Tuning a minibinder against a WxL domain protein

The target was a WxL domain-containing protein from Streptosporangiaceae. Its binding site was built mostly from strands and their adjoining loops. The 68-residue minibinder laid its own strand between two stretches of the target, hydrogen bonding to the backbone on both sides, while its two helices rested nearby.

Target sequence: MRRRTNPLATAIVLAAALPAPSASATVAPATYVLARAGELTITAPVAVSLGSGPPGSQRSTQMGTVTVTDRRDPGSGAWTATVSSTNYTRTTAPVVTIGRANMSYWSGPASATQGGGTFIPGQPTAASRVTLAAPRTAFSHTAVAGINNASWNPTLVLSIPFSGVTAGTYTGVVTHSVA

Starting binder: METNLERFRRIAAKLLAELGERMAAEGKKVWPSFIALNLGEDEEGDFRDNLEEMLARRAEEDAEELRQ

Predicted complex (target, then binder):
């Protein structure tokens, strides 16, 4: 009954993804979990397009659903999701870089929650958006131990510099993490 | 000669493979998302269609791995 190779690279759809606890379970896993807490996991959309725009323009899009699943019971229940970004580089020569400080992020409110405690948006509204010049808190949960989940659909806002950029395709990575 | 669309597909495929390896190494506590922007005259629809196709293909590959 070997059924999992744990394809952690699973890319499902840009649309809202259900939290997927990665541990497969039978009765036996439940029996010995006593010495190990369940998993704390995060999922996010695999890819996001900001579309096209000229120098000096601003591009905005919602990423799609980010979900934290906390199955640590009797675990802590507290967690912090962090978001960070690389710079954005042109995919062909000449190499041109749009610095990550030009990318802003806001989490929005939770689109779904389960479990007790307090679910705290990092940036509830566009007015509270932050640059990704440095890692930022995307979302958090406090107060109550036990199984919980939260989902949100964050917004990316990229300001394209007026100058120092060349036409072409730019790519980078936005990373969500949880601990 | 490689078109802009073909170049995007090649880079996206490579990056998606690298992201998969990273997630496997770091567990489920880290989830990287590939971000793409076209500066200039490239068509937005082509980018969106390509992202959707790449995501669908990757999901199919992951489903096949689970069946192994």
């Amino acid at each position: 009954m070997r059924r999992r190779t744990n394809p952690l690279a699973t890319a499902i759809v840009l649309a809202a993804a259900l939290p997927a606890p990665s541990a497969s379970a039978t009765v036996a896993p439940a029996t010995y979990v006593l010495a190990r807490a369940g998993e704390l996991t995060i999922t996010a959309p695999v890819a996001v397009s900001l579309g096209s725009g000229p120098p000096g323009s601003q591009r905005s899009t919602q990423m799609g659903t980010v979900t934290v699943t906390d199955r640590r019971d009797p675990g802590s229940g507290a967690w912090t999701a962090t978001v960070s970004s690389t710079n954005y580089t042109r995919t062909t020569a000449p190499v041109v870089t749009i610095g990550r400080a030009n990318m802003s992020y806001w989490s929005g409110p939770a689109s779904a929650t389960q479990g007790g405690g307090t679910f705290i948006p990092g940036q509830p509204t566009a007015a509270s958006r932050v640059t990704l010049a440095a890692p930022r808190t995307a979302f958090s949960h406090t107060a109550v131990a036990g199984i919980n989940n939260a989902s949100w659909n964050p917004t990316l806002v990229l300001s394209i510099p007026f100058s120092g950029v060349t036409a072409g395709t730019y790519t980078g990575v936005v990373t969500h993490s949880v601990a | 000669m490689e078109t802009n669309l073909e170049r995007f597909r090649r880079i996206a495929a490579k990056l998606l493979a690298e992201l998969g390896e990273r997630m496997a190494a770091e567990g489920k506590k880290v989830w990287p998302s590939f971000i793409a922007l076209n500066l200039g005259e490239d068509e937005e629809g082509d980018f969106r269609d390509n992202l959707e196709e790449m995501l669908a293909r990757r999901a199919e590959e992951d489903a096949e791995e689970l069946r192994q």

All structures here were predicted, and the binding outcomes were computed from them rather than measured. Each round mutated the working design, meaning the best variant up to that point.

Round 1. Against the starting design, A24Y+S33L+L51F likely lost on predicted binding. Binder Ser33, on the strand, had hydrogen bonded to the backbone of target Pro45 and Val174. In the helices, Ala24 had no lasting contact and Leu51 only grazed the target. Leucine lacks serine's hydroxyl and needs more room, which may have disturbed the strand, but the variant could not be placed reliably and no single mutation could be blamed.

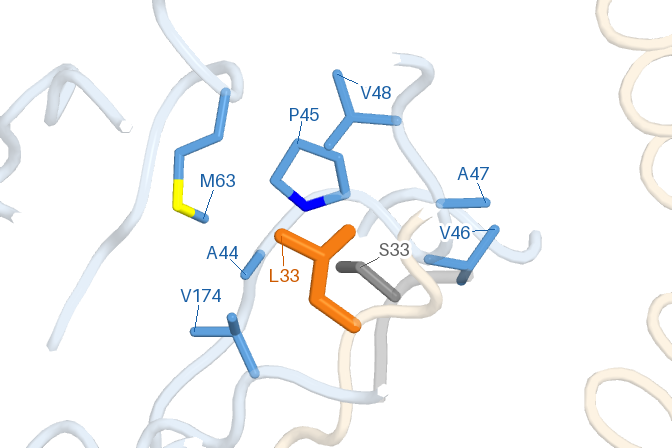
S33L near target Pro45 and Val174, with the old side chain in gray, the new one in orange and target residues in blue. Each close-up shows one of several predicted models, with close polar atoms joined by dashes; the discussion ignores those that don't recur across predictions.

Round 2. For K28R, the computed result was parity with the working design. In this binder loop, lysine and arginine both lay against target Thr41 and paired backbones with Ile42, as might be expected of two long, positive side chains. The pose shifted and binder Phe8 reached target Thr171, without clear benefit, so the starting design stayed.

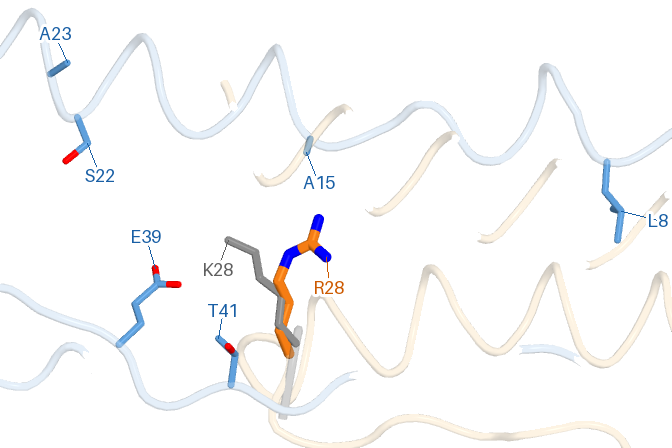
K28R beside target Glu39 and Thr41.

Round 3. The L19F+I35W+R58K mutant looked like a step backward in the predictions. Binder Ile35 had pointed from the strand into a hydrophobic patch including target Val48, Leu50, Tyr88, Leu156 and Val174, whereas the two helix positions had no steady contacts. Tryptophan may have been too large for that space, though with three changes and no trustworthy pose this remained an inference.

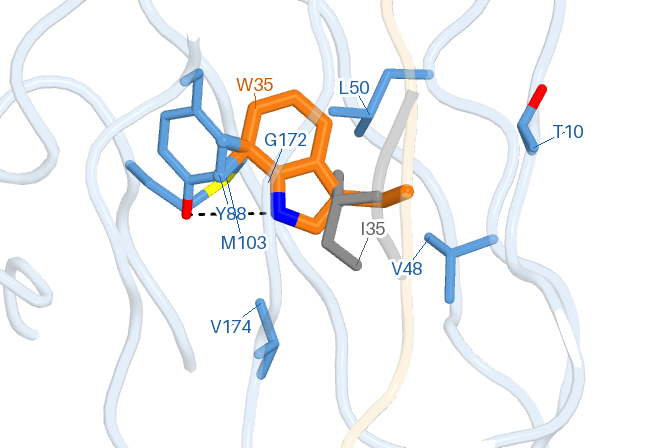
I35W among target Val48, Leu50, Tyr88 and Val174.

Round 4. In the G20R+W31G+E65I variant, the modelled interaction with the target was strengthened. On the binder strand, Trp31 had covered target Ile42, Thr43 and Ala44; glycine gave that up but kept the backbone pairing with His176. The pose shifted, and Arg20 in the binder's first helix hydrogen bonded to the backbone of target Ile42, where Gly20 had made no stable contact. Removing the ring may have made room for arginine, but neither change was tested alone here. Binder position 65 had no steady contact before or after. All three mutations entered the working design.

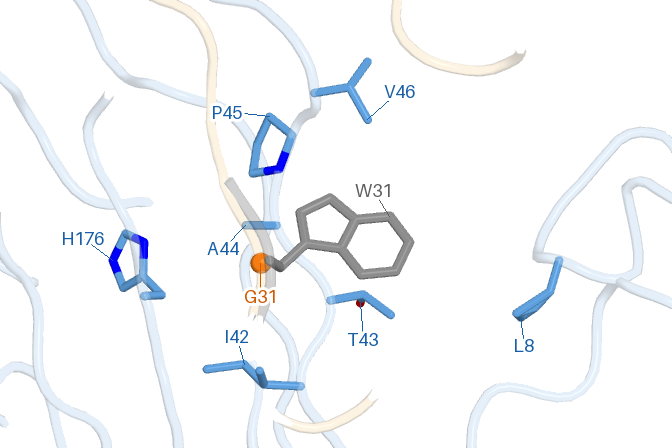
W31G alongside target Ile42, Thr43, Ala44 and His176.

Round 5. Against the working design, D62A likely won on predicted binding, and by a wide margin. Asp62 in the binder's second helix had no persistent contact, while alanine settled against target Val173. A methyl group probably suited that hydrophobic neighbour better than a carboxylate, which is costly to remove from water. Among other adjustments, binder Pro32 met target Thr175, binder Ile35 let go of Val173, and binder Asn38 switched its hydrogen bond from target Ser52 to Thr169. D62A was carried forward.

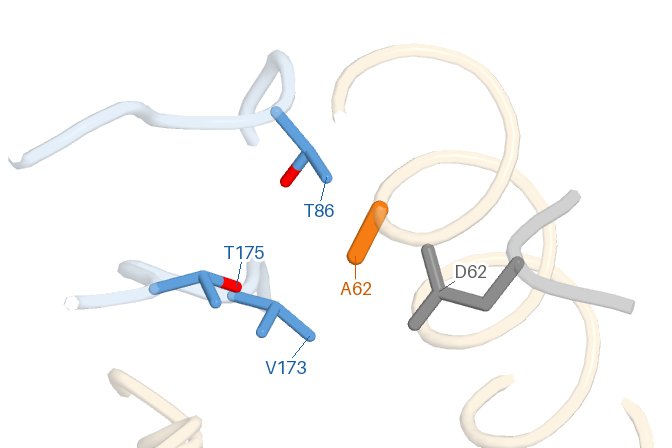
D62A near target Thr86, Val173 and Thr175, with the old binder laid onto the new pose.

Round 6. For R20F, the result was a large loss in predicted binding relative to the working design. The hydrogen bond from binder Arg20 to the backbone of target Ile42 vanished, and phenylalanine, whose side chain cannot donate one, found no lasting contact. Binder Val30 and Pro32 also came off target Thr175. This suggested that arginine's reach and polar tip mattered, and Arg20 stayed.

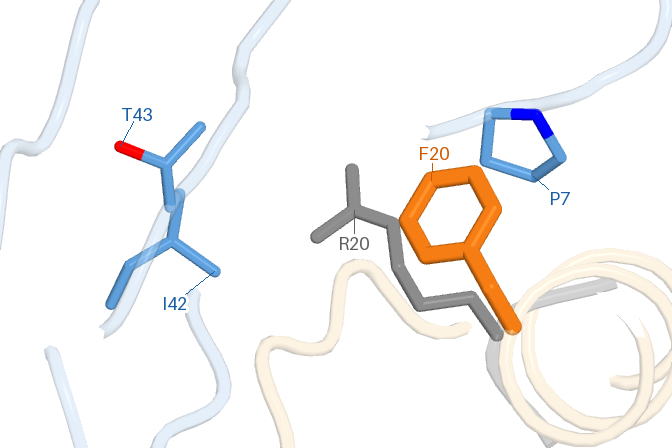
R20F near target Ile42 and Thr43.

Round 7. Honestly, the K29T+P32S mutant looked like a wash in the models. On the binder strand, Thr29 kept lysine's packing and backbone pairing with target Val178, while trading Leu40 for Thr41. Binder Ser32 touched target Thr175 as proline had, and added a hydrogen bond to it. That bond may only have replaced one to water. Neither mutation was kept.

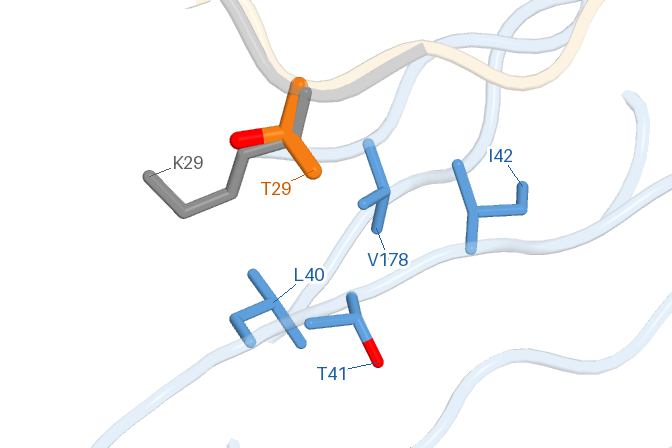
K29T beside target Leu40, Thr41 and Val178.

Round 8. In the G31Y+S33W+E61L variant, the predicted interaction was greatly weakened. Binder Gly31 and Ser33 had paired with target His176 and Val174, and Glu61 in the second helix had leaned on target Thr86. No dependable pose emerged afterwards. Two bulky rings could have crowded the strand, although a contribution from E61L could not be excluded.

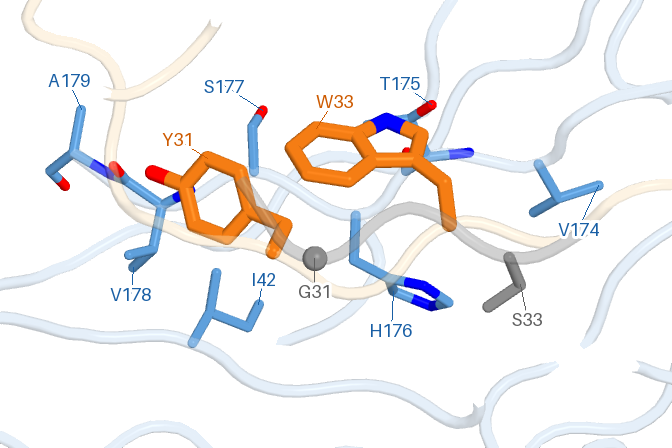
S33W and G31Y near target Ile42, Val174 and His176, with the variant laid onto the earlier design's pose.

Round 9. Against the working design, F34Y+E43Y likely tied on computed binding. Like phenylalanine, Tyr34 on the binder strand rested on target Val173 and paired backbones with Val46 and Val48. In the binder loop, Tyr43 touched target Gly168 just as glutamate had. Neither tyrosine found a new partner, and both were left behind.

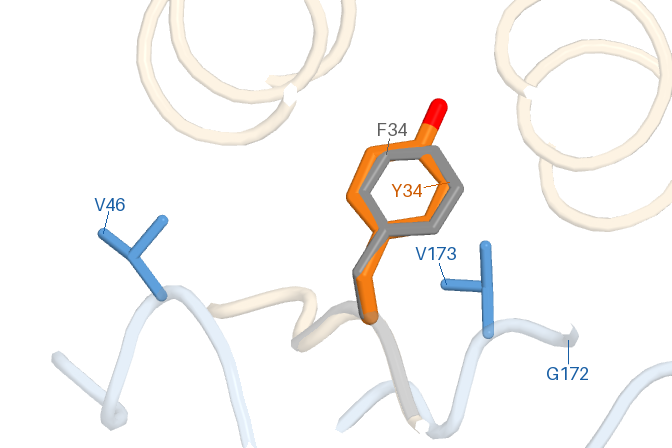
F34Y next to target Val46, Gly172 and Val173.

Round 10. For G31Y+L37E, the modelled result was a steep loss relative to the working design. Leu37 on the binder strand had nestled against target Leu50, Arg59, Leu158 and Ile160. Glutamate kept those neighbours and added a hydrogen bond to the backbone of target Gly53, but burying its charge was probably costly, even near Arg59. Binder Tyr31 covered the surface that Trp31 once had, and may have shared the blame. More contacts did not mean a better prediction.

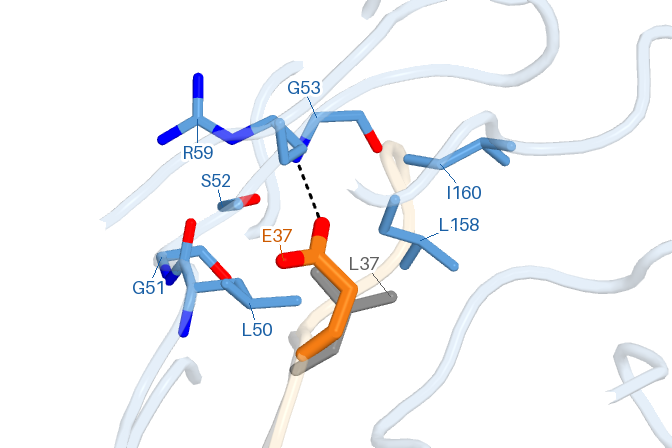
L37E among target Leu50, Arg59, Leu158 and Ile160, with the old binder laid onto the new pose.

Round 11. The L39M mutant looked like an even trade in predicted binding. At the end of the binder strand, methionine lay against much the same surface as leucine, including target Pro54, Pro55, Ile160, Val165 and Tyr170. A similarly sized hydrophobic side chain evidently fitted, although binder Gly40 lost its backbone bond to target Gly53. Leucine stayed.

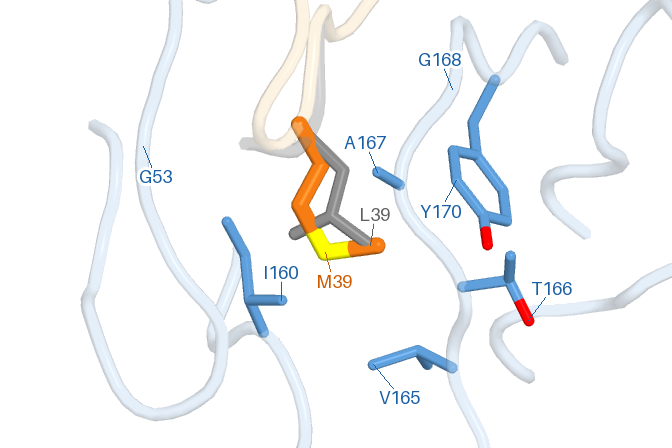
L39M near target Ile160, Val165 and Tyr170.

Round 12. In the N38Q variant, the computed interaction was preserved. Glutamine on the binder strand reproduced asparagine's backbone bonds to target Gly51 and Gly53, its packing against Ser52 and its hydrogen bond to Thr169. The longer amide offered nothing new and was not adopted.

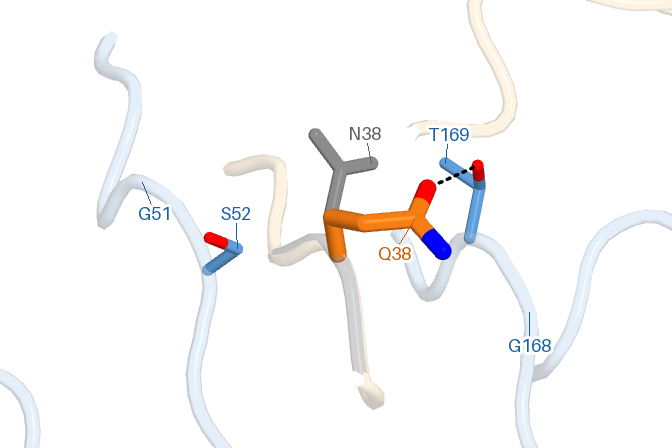
N38Q beside target Gly51, Ser52 and Thr169.

Round 13. Against the working design, P32W+L39M+G40T likely lost heavily on predicted binding. Binder Trp32 reached target Val173 as well as Thr175, but the pose shifted. Met39 lacked leucine's contacts with target Pro54, Ile160 and Tyr170, and Thr40 in the following loop lacked glycine's backbone bond to target Gly53. Since L39M alone had been tolerated, the trouble probably came from P32W, G40T or the combination.

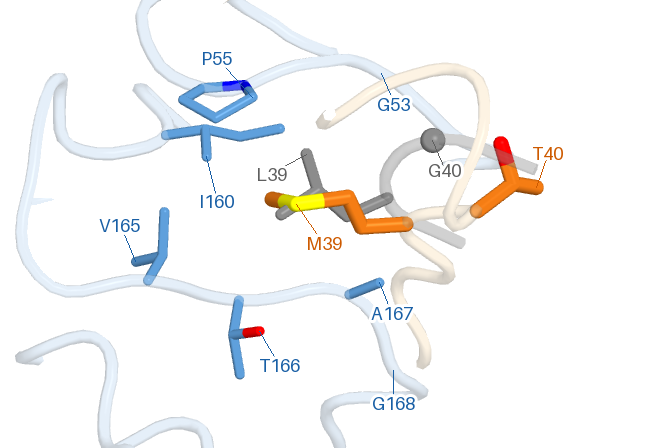
L39M and G40T near target Gly53, Pro55, Val165 and Ala167.

Round 14. For L16A+R48P, the result was a predicted gain over the working design. In the binder's first helix, Ala16 still touched target Val46, as leucine had. In the loop, Arg48 had lacked a steady partner, whereas Pro48 sat against target Thr91 and Thr92, and binder Asp46 gained a hydrogen bond to Thr92. Binder Pro32 and Met54 lost their contacts with target Thr175 and Thr91, respectively. Proline may have stiffened the loop in a useful shape, but the gain belonged to the pair, and both were kept.

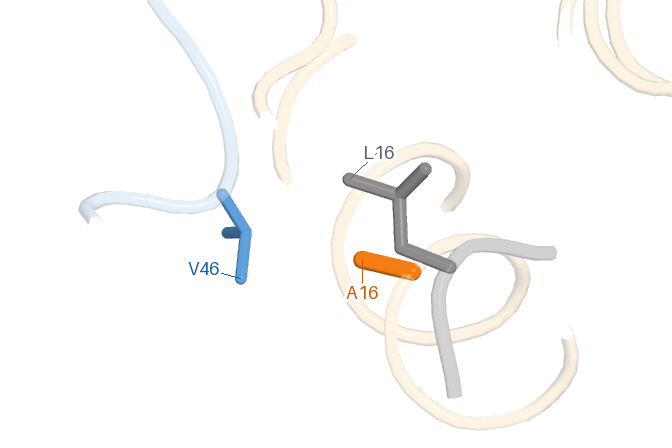
L16A beside target Val46.

Round 15. Honestly, the F34W mutant looked like a big step backward in the predictions. Binder Phe34 had paired with target Val46 and Val48 and rested on Val173. Tryptophan only brushed target Ala126, Ala127 and Arg129, outside the site, and binder Asp46 lost its bonds to target Thr91 and Thr92. Given that tyrosine had been tolerated, the larger double ring may have kept the strand from seating. Phe34 stayed.

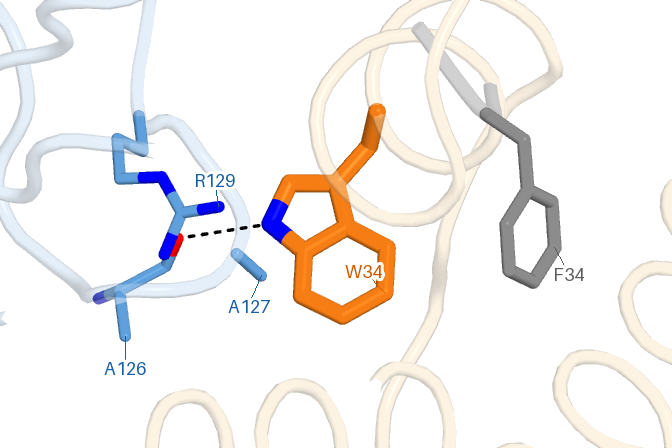
F34W near target Ala126, Ala127 and Arg129, with the old binder laid onto the new pose.

The best design was the one from round 14, carrying L16A+G20R+W31G+R48P+D62A+E65I. It ranked far above the start in predicted binding, and its interface was modelled with confidence.

Final binder: METNLERFRRIAAKLAAELRERMAAEGKKVGPSFIALNLGEDEEGDFPDNLEEMLARRAEEAAEILRQ

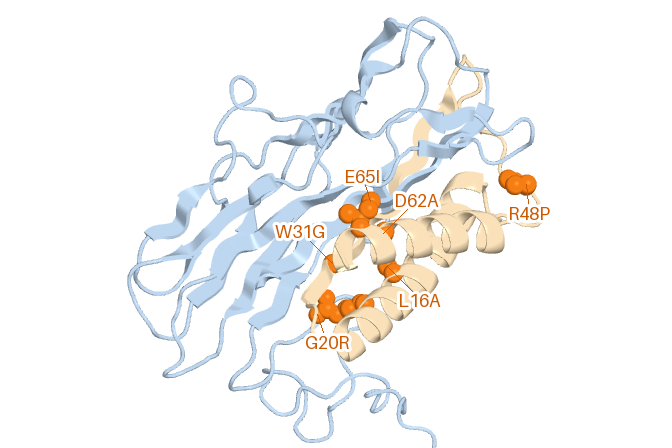
The final complex, with the target in pale blue, the binder in pale orange and side chains that differ from the start as orange spheres.

Overall, the predictions favored a binder strand, from Lys29 to Leu39, paired on both sides with the target's backbone. Binder positions 35, 37 and 39 carried medium-sized hydrophobic side chains, position 34 accepted phenylalanine or tyrosine, and position 38 took either amide. The best design had small residues at 31, 33 and 40, though these were only changed alongside others.

Away from the strand, the clearest predicted preferences were for binder Arg20 reaching the backbone of target Ile42, and for a small, uncharged Ala62 against target Val173. Binder Ala16 and Pro48 were favored as a pair. The models argued directly against phenylalanine at binder position 20, tryptophan at 34 and aspartate at 62. More tentatively, they warned against a charge at 37 and added bulk at 31, 32, 33, 35 or 40.